A tryptophan in a loop near the C-terminus, flanked by threonine and histidine, marked the binding site on a flavin reductase like domain-containing protein from a Marinimicrobia bacterium. All structures and binding outcomes described here were computed, not measured.

Target sequence: MNLAHKKTILRKIPNGLFITTAKAGKEATGAVISFVTQISIDPSYMAISIRKNSSFYTVAEKSEYLAIHLPSKEQQSMVASFFKIKDKSKNSINGYNFKWSEIGNPLLDDIPMILEVKIIEIIDKGDHPIFICEVINTILRQDLNMLTMANTTWHYGG

Starting 90-residue minibinder: MSLKEEFEKAAEKILKLVRKEGYKEVEKMVEQLAELMKSDDEILIEVTIEQNMEEAKEFREENPEAADLFFEFLQVAKQAADEKFKKKRQ

The two are predicted to dock like this:
């Protein structure tokens, strides 16, 4: 197999740049996740693949719920800040305010579109195990185009 | 030579090579980071440099000489950004 061709082709697959949050004990945490897609319409299921050696994976594998945030095309700076959690307060992550949802997810105030999901199965294959999730709630604050990897010079995967 | 001049020279070195050899993705990364460096967005600059450094490591398998020039450019970009934002905090 031509490894250069493999990298090139895999990187042509469009990926969003999602901020996914979770409750970690009494604290909020989050990470940038790009391997996110809908895999069923009815029921509405998502596949979310999370890197096994990440601190977020450690939280997510023990979680019942996650919140998948869809930042707008204008929010690359906010997404950049979530590559590393540097600072937390009672109601903020990296200086971005959040509120706890009814089911206990941290919901970032500044993100226009959010899906709350329930983890129904984890498929532990490869270096990014697949979290099969059901969409259980939606927050639509503003109908905007989301930020994608193609909108940036960033790369992941391939 | 000033850090600004070092940054410009490093950009010219890597751009000359990648344009000649047709590495369009690296060319775009260099050009877009150079433009981004003109902004005041410290976090976006820092993360973009870090992301481009990971790409330089992978690119080294394809072309070690170009990857080393790209990594040199990114190191100078980091130094230039650190100097710029240290001044703004004063």
């Amino acid at each position: 197999m031509n490894l250069a061709h493999k990298k090139t082709i895999l990187r042509k697959i469009p990926n969003g740049l999602f901020i996914t949050t979770a409750k970690a004990g009494k604290e909020a945490t989050g990470a940038v996740i790009s391997f996110v897609t809908q895999i069923s319409i009815d029921p509405s299921y998502m596949a979310i693949s999370i890197r096994k050696n990440s601190s977020f994976y450690t939280v997510a594998e023990k979680s019942e719920y996650l919140a998948i945030h869809l930042p707008s095309k204008e929010q690359q700076s906010m997404v950049a800040s979530f590559f590393k959690i540097k600072d937390k307060s009672k109601n903020s992550i990296n200086g971005y305010n959040f509120k706890w949802s009814e089911i206990g997810n941290p919901l970032l105030d500044d993100i226009p579109m959010i899906l709350e999901v329930k983890i129904i199965e984890i498929i532990d294959k490869g270096d990014h195990p697949i979290f099969i999730c059901e969409v259980i709630n939606t927050i639509l604050r503003q109908d905007l185009n989301m930020l994608t990897m193609a909108n940036t010079t960033w790369h992941y995967g391939g | 030579m000033s850090l600004k001049e070092e940054f410009e020279k490093a950009a010219e070195k890597i751009l000359k090579l990648v344009r000649k050899e047709g590495y369009k993705e690296v060319e775009k990364m260099v050009e877009q980071l150079a433009e981004l460096m003109k902004s005041d967005d410290e976090i976006l600059i820092e993360v973009t440099i870090e992301q481009n450094m990971e790409e330089a490591k992978e690119f080294r398998e394809e072309n070690p000489e170009a990857a080393d020039l790209f990594f040199e450019f990114l190191q100078v970009a980091k130094q230039a950004a650190d100097e710029k934002f240290k001044k703004k905090r004063q």

Binder helix 2 lay against the target's Thr153 and His155. Helix 3 covered target Trp154, Ala80 and Phe83, and its glutamates paired with target Lys7, Arg11 and Lys86. Each round edited the working design, the best binder so far, and was compared with it.

In round 1, Ala11 to Gly and Ile43 to Pro left the predicted grip on the target about as tight as before. Position 11, in helix 1, had no steady target contact in either form. Proline lay against target Ala80 and Ser81 as isoleucine had, and was probably tolerated because a helix's first turn accommodates its ring. Neither edit was kept.

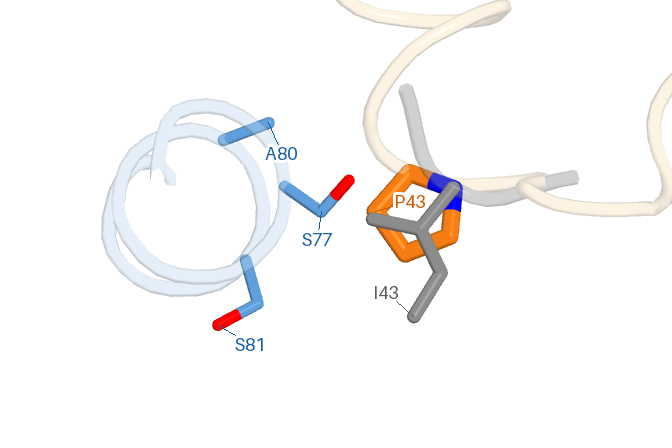
Ile43 to Pro beside target Ser77, Ala80 and Ser81, with old side chains gray, new ones orange and target residues blue. These views use one predicted model apiece and draw its polar contacts as dashes; only those that persist from model to model count as bonds in the text.

With Glu25 to Arg and Lys28 to Gly in round 2, affinity was expected to fall. Arg25 hydrogen-bonded to target His155, which glutamate had only grazed, but Gly28 gave up most of lysine's packing against target Thr153. Glycine may also have destabilized helix 2, although the edits were not separated. Both were discarded.

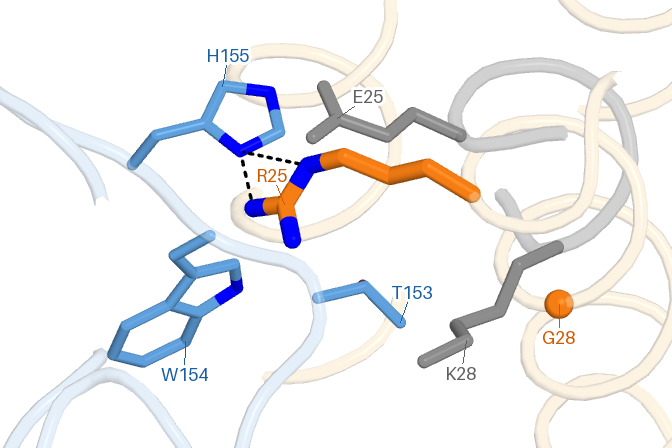
Glu25 to Arg and Lys28 to Gly near target Thr153, Trp154 and His155.

Round 3 combined Leu44 to Phe, Val47 to His and Thr48 to Tyr, and the predicted binding ranked far below the working design's. All the original residues had touched target Trp154, Thr48 through a hydrogen bond. The variant could not be docked reliably, suggesting that this snug patch lacked room for the rings together, and it was dropped.

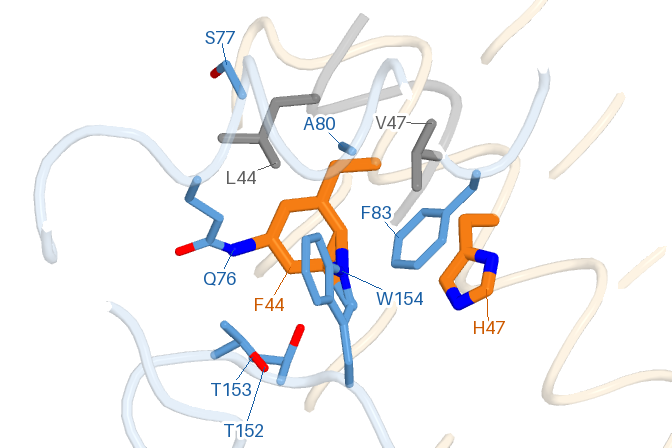
Leu44 to Phe and Val47 to His near target Gln76, Ala80, Phe83 and Trp154.

Round 4 brought Leu44 to Val, and modelled binding held steady. The shorter side chain still met target Gln76 but traded Trp154 for Ser77, while binder Gln51 gained a hydrogen bond to the target's His155 backbone. These shifts may have offset one another. Leucine stayed.

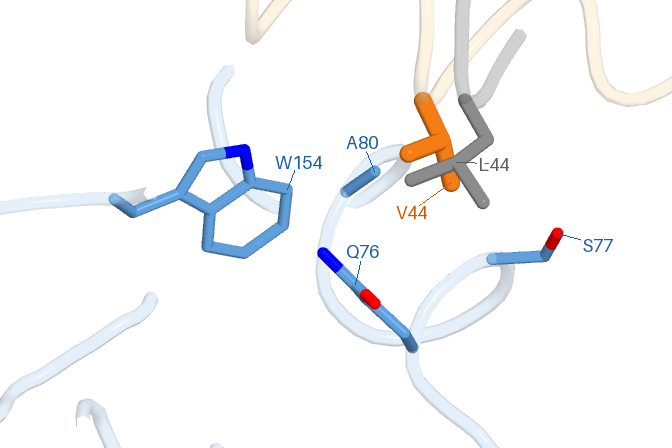
Leu44 to Val among target Gln76, Ser77, Ala80 and Trp154.

Predicted affinity went up with Gln51 to Asn in round 5. Glutamine had rested on target Phe83 and Trp154; asparagine left Phe83, kept Trp154 and hydrogen-bonded to the His155 backbone. Binder Glu46 and Glu50 also formed salt bridges with target Lys84. The shorter amide plausibly seated helix 3 better against the loop, and it entered the working design.

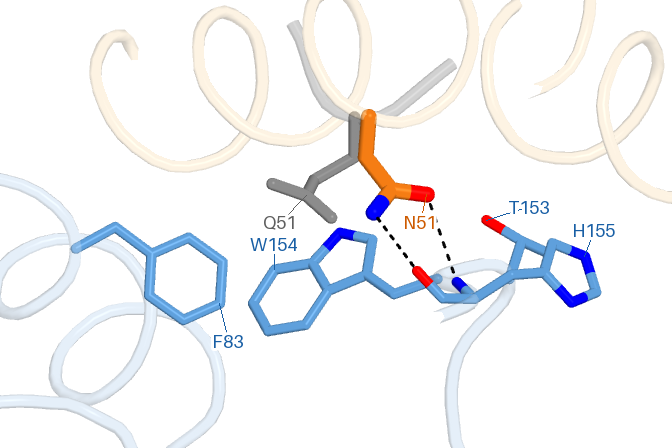
Gln51 to Asn beside target Phe83, Trp154 and His155.

Round 6 introduced Glu8 to Arg, Gln32 to Asn and Ile43 to Pro, and the computed grip tightened. Asn32 added a hydrogen bond to glutamine's packing on target Thr153. Pro43 retained target Ser81, with binder Leu44 taking over Ala80, while position 8 stayed clear of the target. No edit could be credited alone, and all three were carried forward.

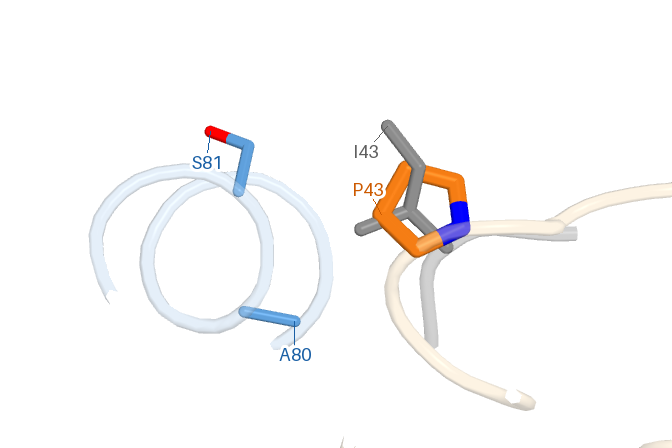
Ile43 to Pro beside target Ala80 and Ser81.

For Glu46 to Asp and Asn51 to His in round 7, affinity was expected to drop sharply. Asp46, apparently too short, lost the salt bridge to target Lys86. His51 preserved the backbone hydrogen bond to target His155, but binder Thr48 stopped packing on Trp154, perhaps displaced by the larger ring. The pair was set aside.

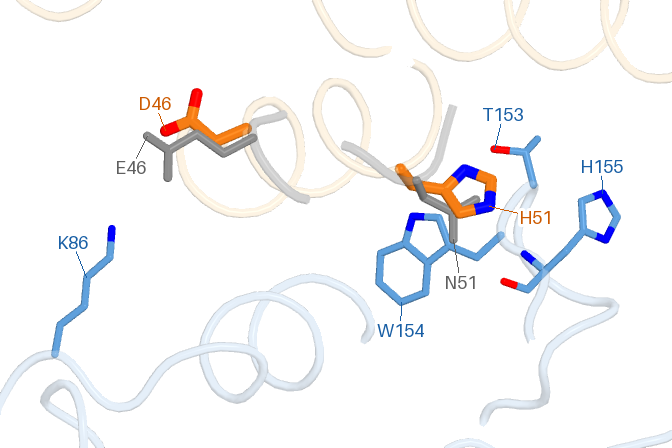
Asn51 to His and Glu46 to Asp with target Lys86, Trp154 and His155.

With Glu58 to Arg in round 8, the binder ranked alongside the working design in predicted binding. The salt bridges to target Lys7 and Arg11 disappeared, and like charges came close at Arg11. However, arginine leaned on Lys7 and hydrogen-bonded to the backbone of target Gly157 and Gly158, which may have compensated. Glutamate remained.

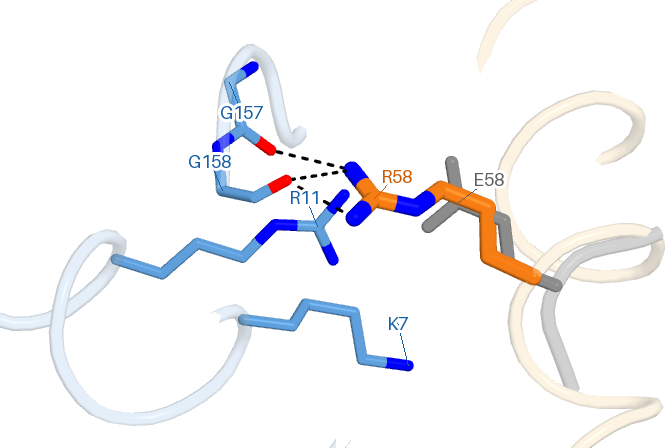
Glu58 to Arg near target Lys7, Arg11, Gly157 and Gly158.

Round 9 paired Asn32 to His with Glu58 to Asp, and modelled binding was essentially unchanged. Histidine reproduced asparagine's hydrogen bond and packing at target Thr153, and aspartate maintained the salt bridges to target Lys7 and Arg11. Each seemed an adequate substitute, but neither was adopted.

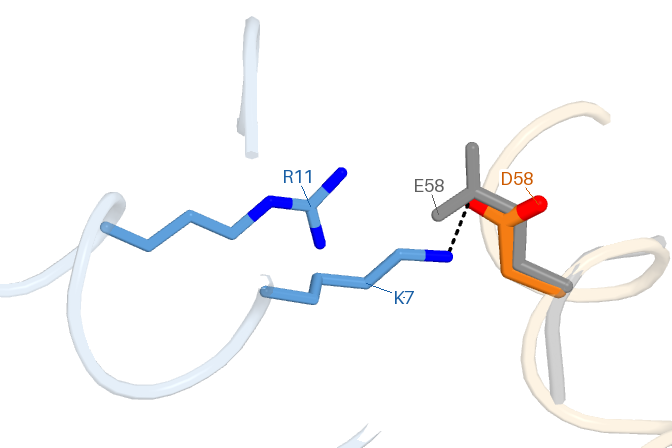
Glu58 to Asp facing target Lys7 and Arg11.

Predicted affinity went down in round 10 with the reversion of Asn51 to Gln. Glutamine still touched target Trp154 but lost the hydrogen bond to the His155 backbone. Since glutamine had made that bond in rounds 1 and 4 without benefit, asparagine's advantage probably involved its compact fit as well. Asn51 was retained.

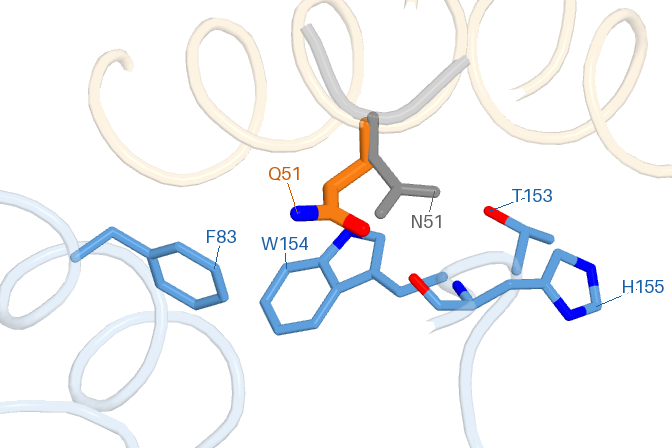
Asn51 to Gln beside target Phe83, Trp154 and His155.

In round 11, Lys24 to Glu and Asn32 to Ser gave a computed grip neither tighter nor looser. Position 24 made no lasting target contact with either charge. Serine only brushed target Thr153, suggesting that asparagine's hydrogen bond there was dispensable. The working design stood.

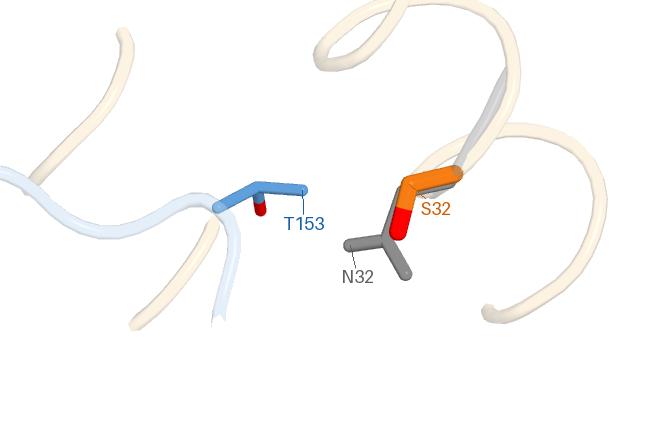
Asn32 to Ser beside target Thr153.

Round 12 applied Glu25 to Ala, Lys28 to Arg and Asn32 to Gly, and affinity was expected to fall steeply. Ala25 lost the hydrogen bond that glutamate by then made to target His155, and Gly32 lost Thr153 altogether. Arg28 reached the backbone of target Thr152, apparently too little to offset weaker anchoring and a helix-loosening glycine. The set was rejected.

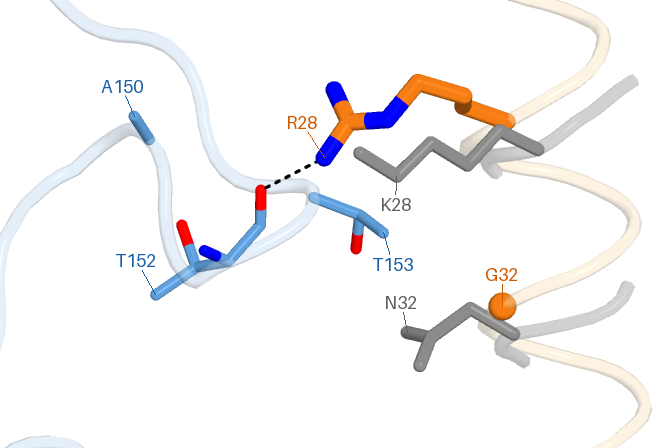
Lys28 to Arg and Asn32 to Gly near target Ala150, Thr152 and Thr153.

With Asn32 to Tyr, Asn51 to Trp and Glu58 to Tyr in round 13, the binder ranked far below the working design in predicted binding. Aromatic rings replaced the polar partners of target Thr153, His155, Lys7 and Arg11, and no trustworthy complex emerged. Crowding around position 51 was a plausible but untested cause. None was kept.

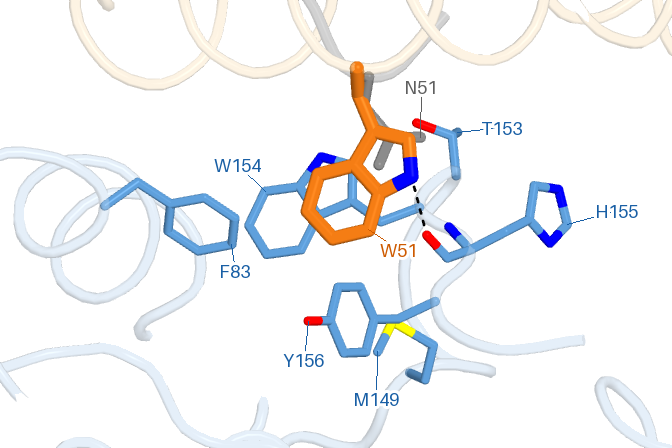
Asn51 to Trp near target Phe83, Met149, Trp154 and His155.

Round 14 joined Lys28 to Arg with Glu58 to Asp, and modelled binding improved. Arg28, like the lysine, only skimmed target Thr153, while Asp58 kept the salt bridge to target Lys7 but lost Arg11. Binder Glu25 gained packing against target His155. These contacts did not clearly explain the gain. Both edits entered the working design.

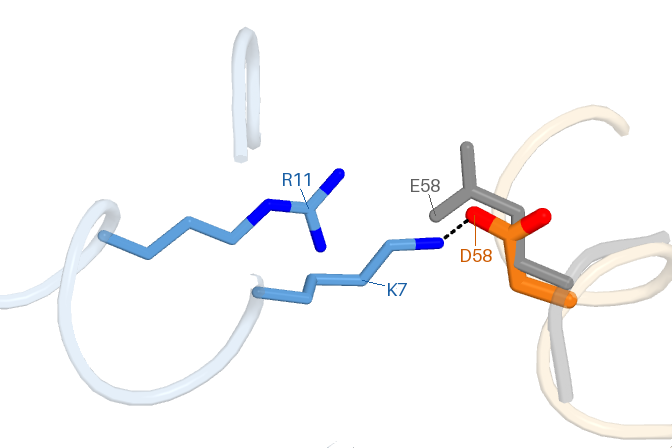
Glu58 to Asp with target Lys7 and Arg11.

Predicted affinity declined with Glu25 to Gln in round 15. Glutamate had both hydrogen-bonded to and packed against target His155, whereas glutamine scarcely reached it. The side chains are similar in size, so the carboxylate was probably the better partner for the imidazole. Glu25 stayed.

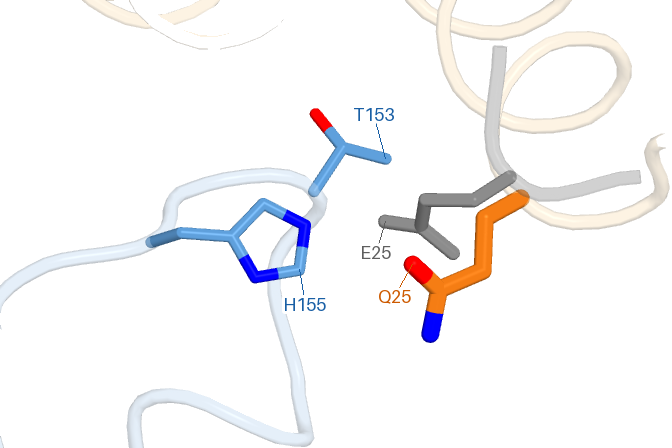
Glu25 to Gln near target Thr153 and His155.

In round 16, Val47 to Ala, Asn51 to Lys and Lys88 to Leu loosened the computed grip greatly. Ala47 still met target Ala80 and Phe83 but no longer Trp154, and binder Thr48 also lost its packing there. Lys51 lay on Phe83 and Trp154 without the His155 backbone bond. Position 88 remained off the interface, so losses around the tryptophan seemed the likelier cause. The edits were discarded.

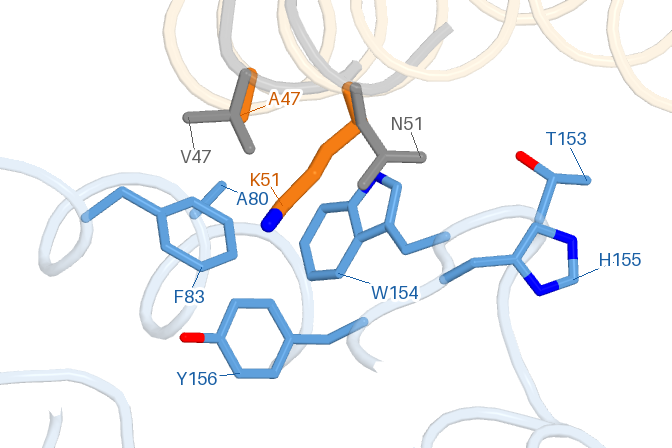
Val47 to Ala and Asn51 to Lys near target Ala80, Phe83, Trp154 and His155.

With Val76 to Ala in round 17, affinity was expected to hold steady. This helix 4 position had no steady target contact before or after, consistent with the neutral result. Valine remained.

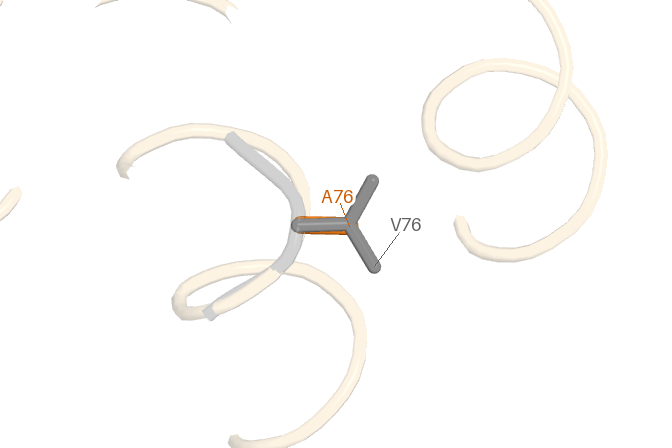
Val76 to Ala, with no target residue close enough to be drawn.

The best design overall came from round 14 and carried Glu8 to Arg, Lys28 to Arg, Gln32 to Asn, Ile43 to Pro, Gln51 to Asn and Glu58 to Asp. Its predicted binding was far better than the starting design's, with a confidently modelled interface.

Final sequence: MSLKEEFRKAAEKILKLVRKEGYKEVERMVENLAELMKSDDEPLIEVTIENNMEEAKDFREENPEAADLFFEFLQVAKQAADEKFKKKRQ

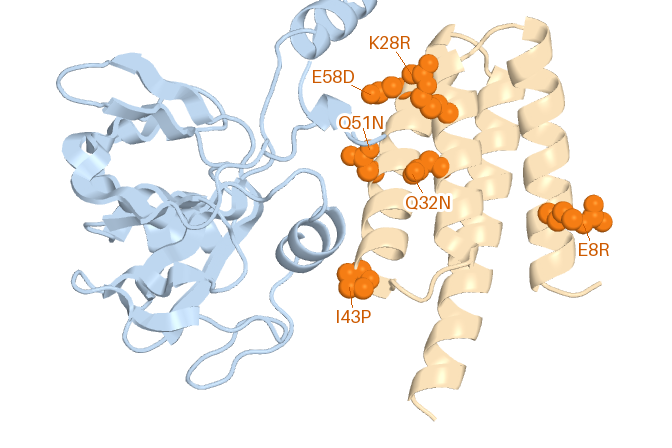
The final complex, with the target pale blue, the binder pale orange and side chains differing from the start as orange spheres.

The predictions favored a binder that enclosed target Trp154 with modestly sized side chains: aliphatic Leu44 and Val47, hydroxyl-bearing Thr48, and the short amide of Asn51, which also bonded to the His155 backbone. Single edits supported Asn51 and, opposite the His155 ring, acidic Glu25 over glutamine. Around this core, the preferred binder placed Asp41 at target Ser77, Pro43 against Ala80 and Ser81, and Glu46, Glu55 and Asp58 opposite Lys86, Arg11 and Lys7, respectively. Binder position 32 accepted several polar residues, and position 58 either charge. Disfavored, though only tested in combinations, were aromatic rings crowding Trp154, lysine at 51, shortened side chains at 46 or 47, and glycine on the contact face of helix 2.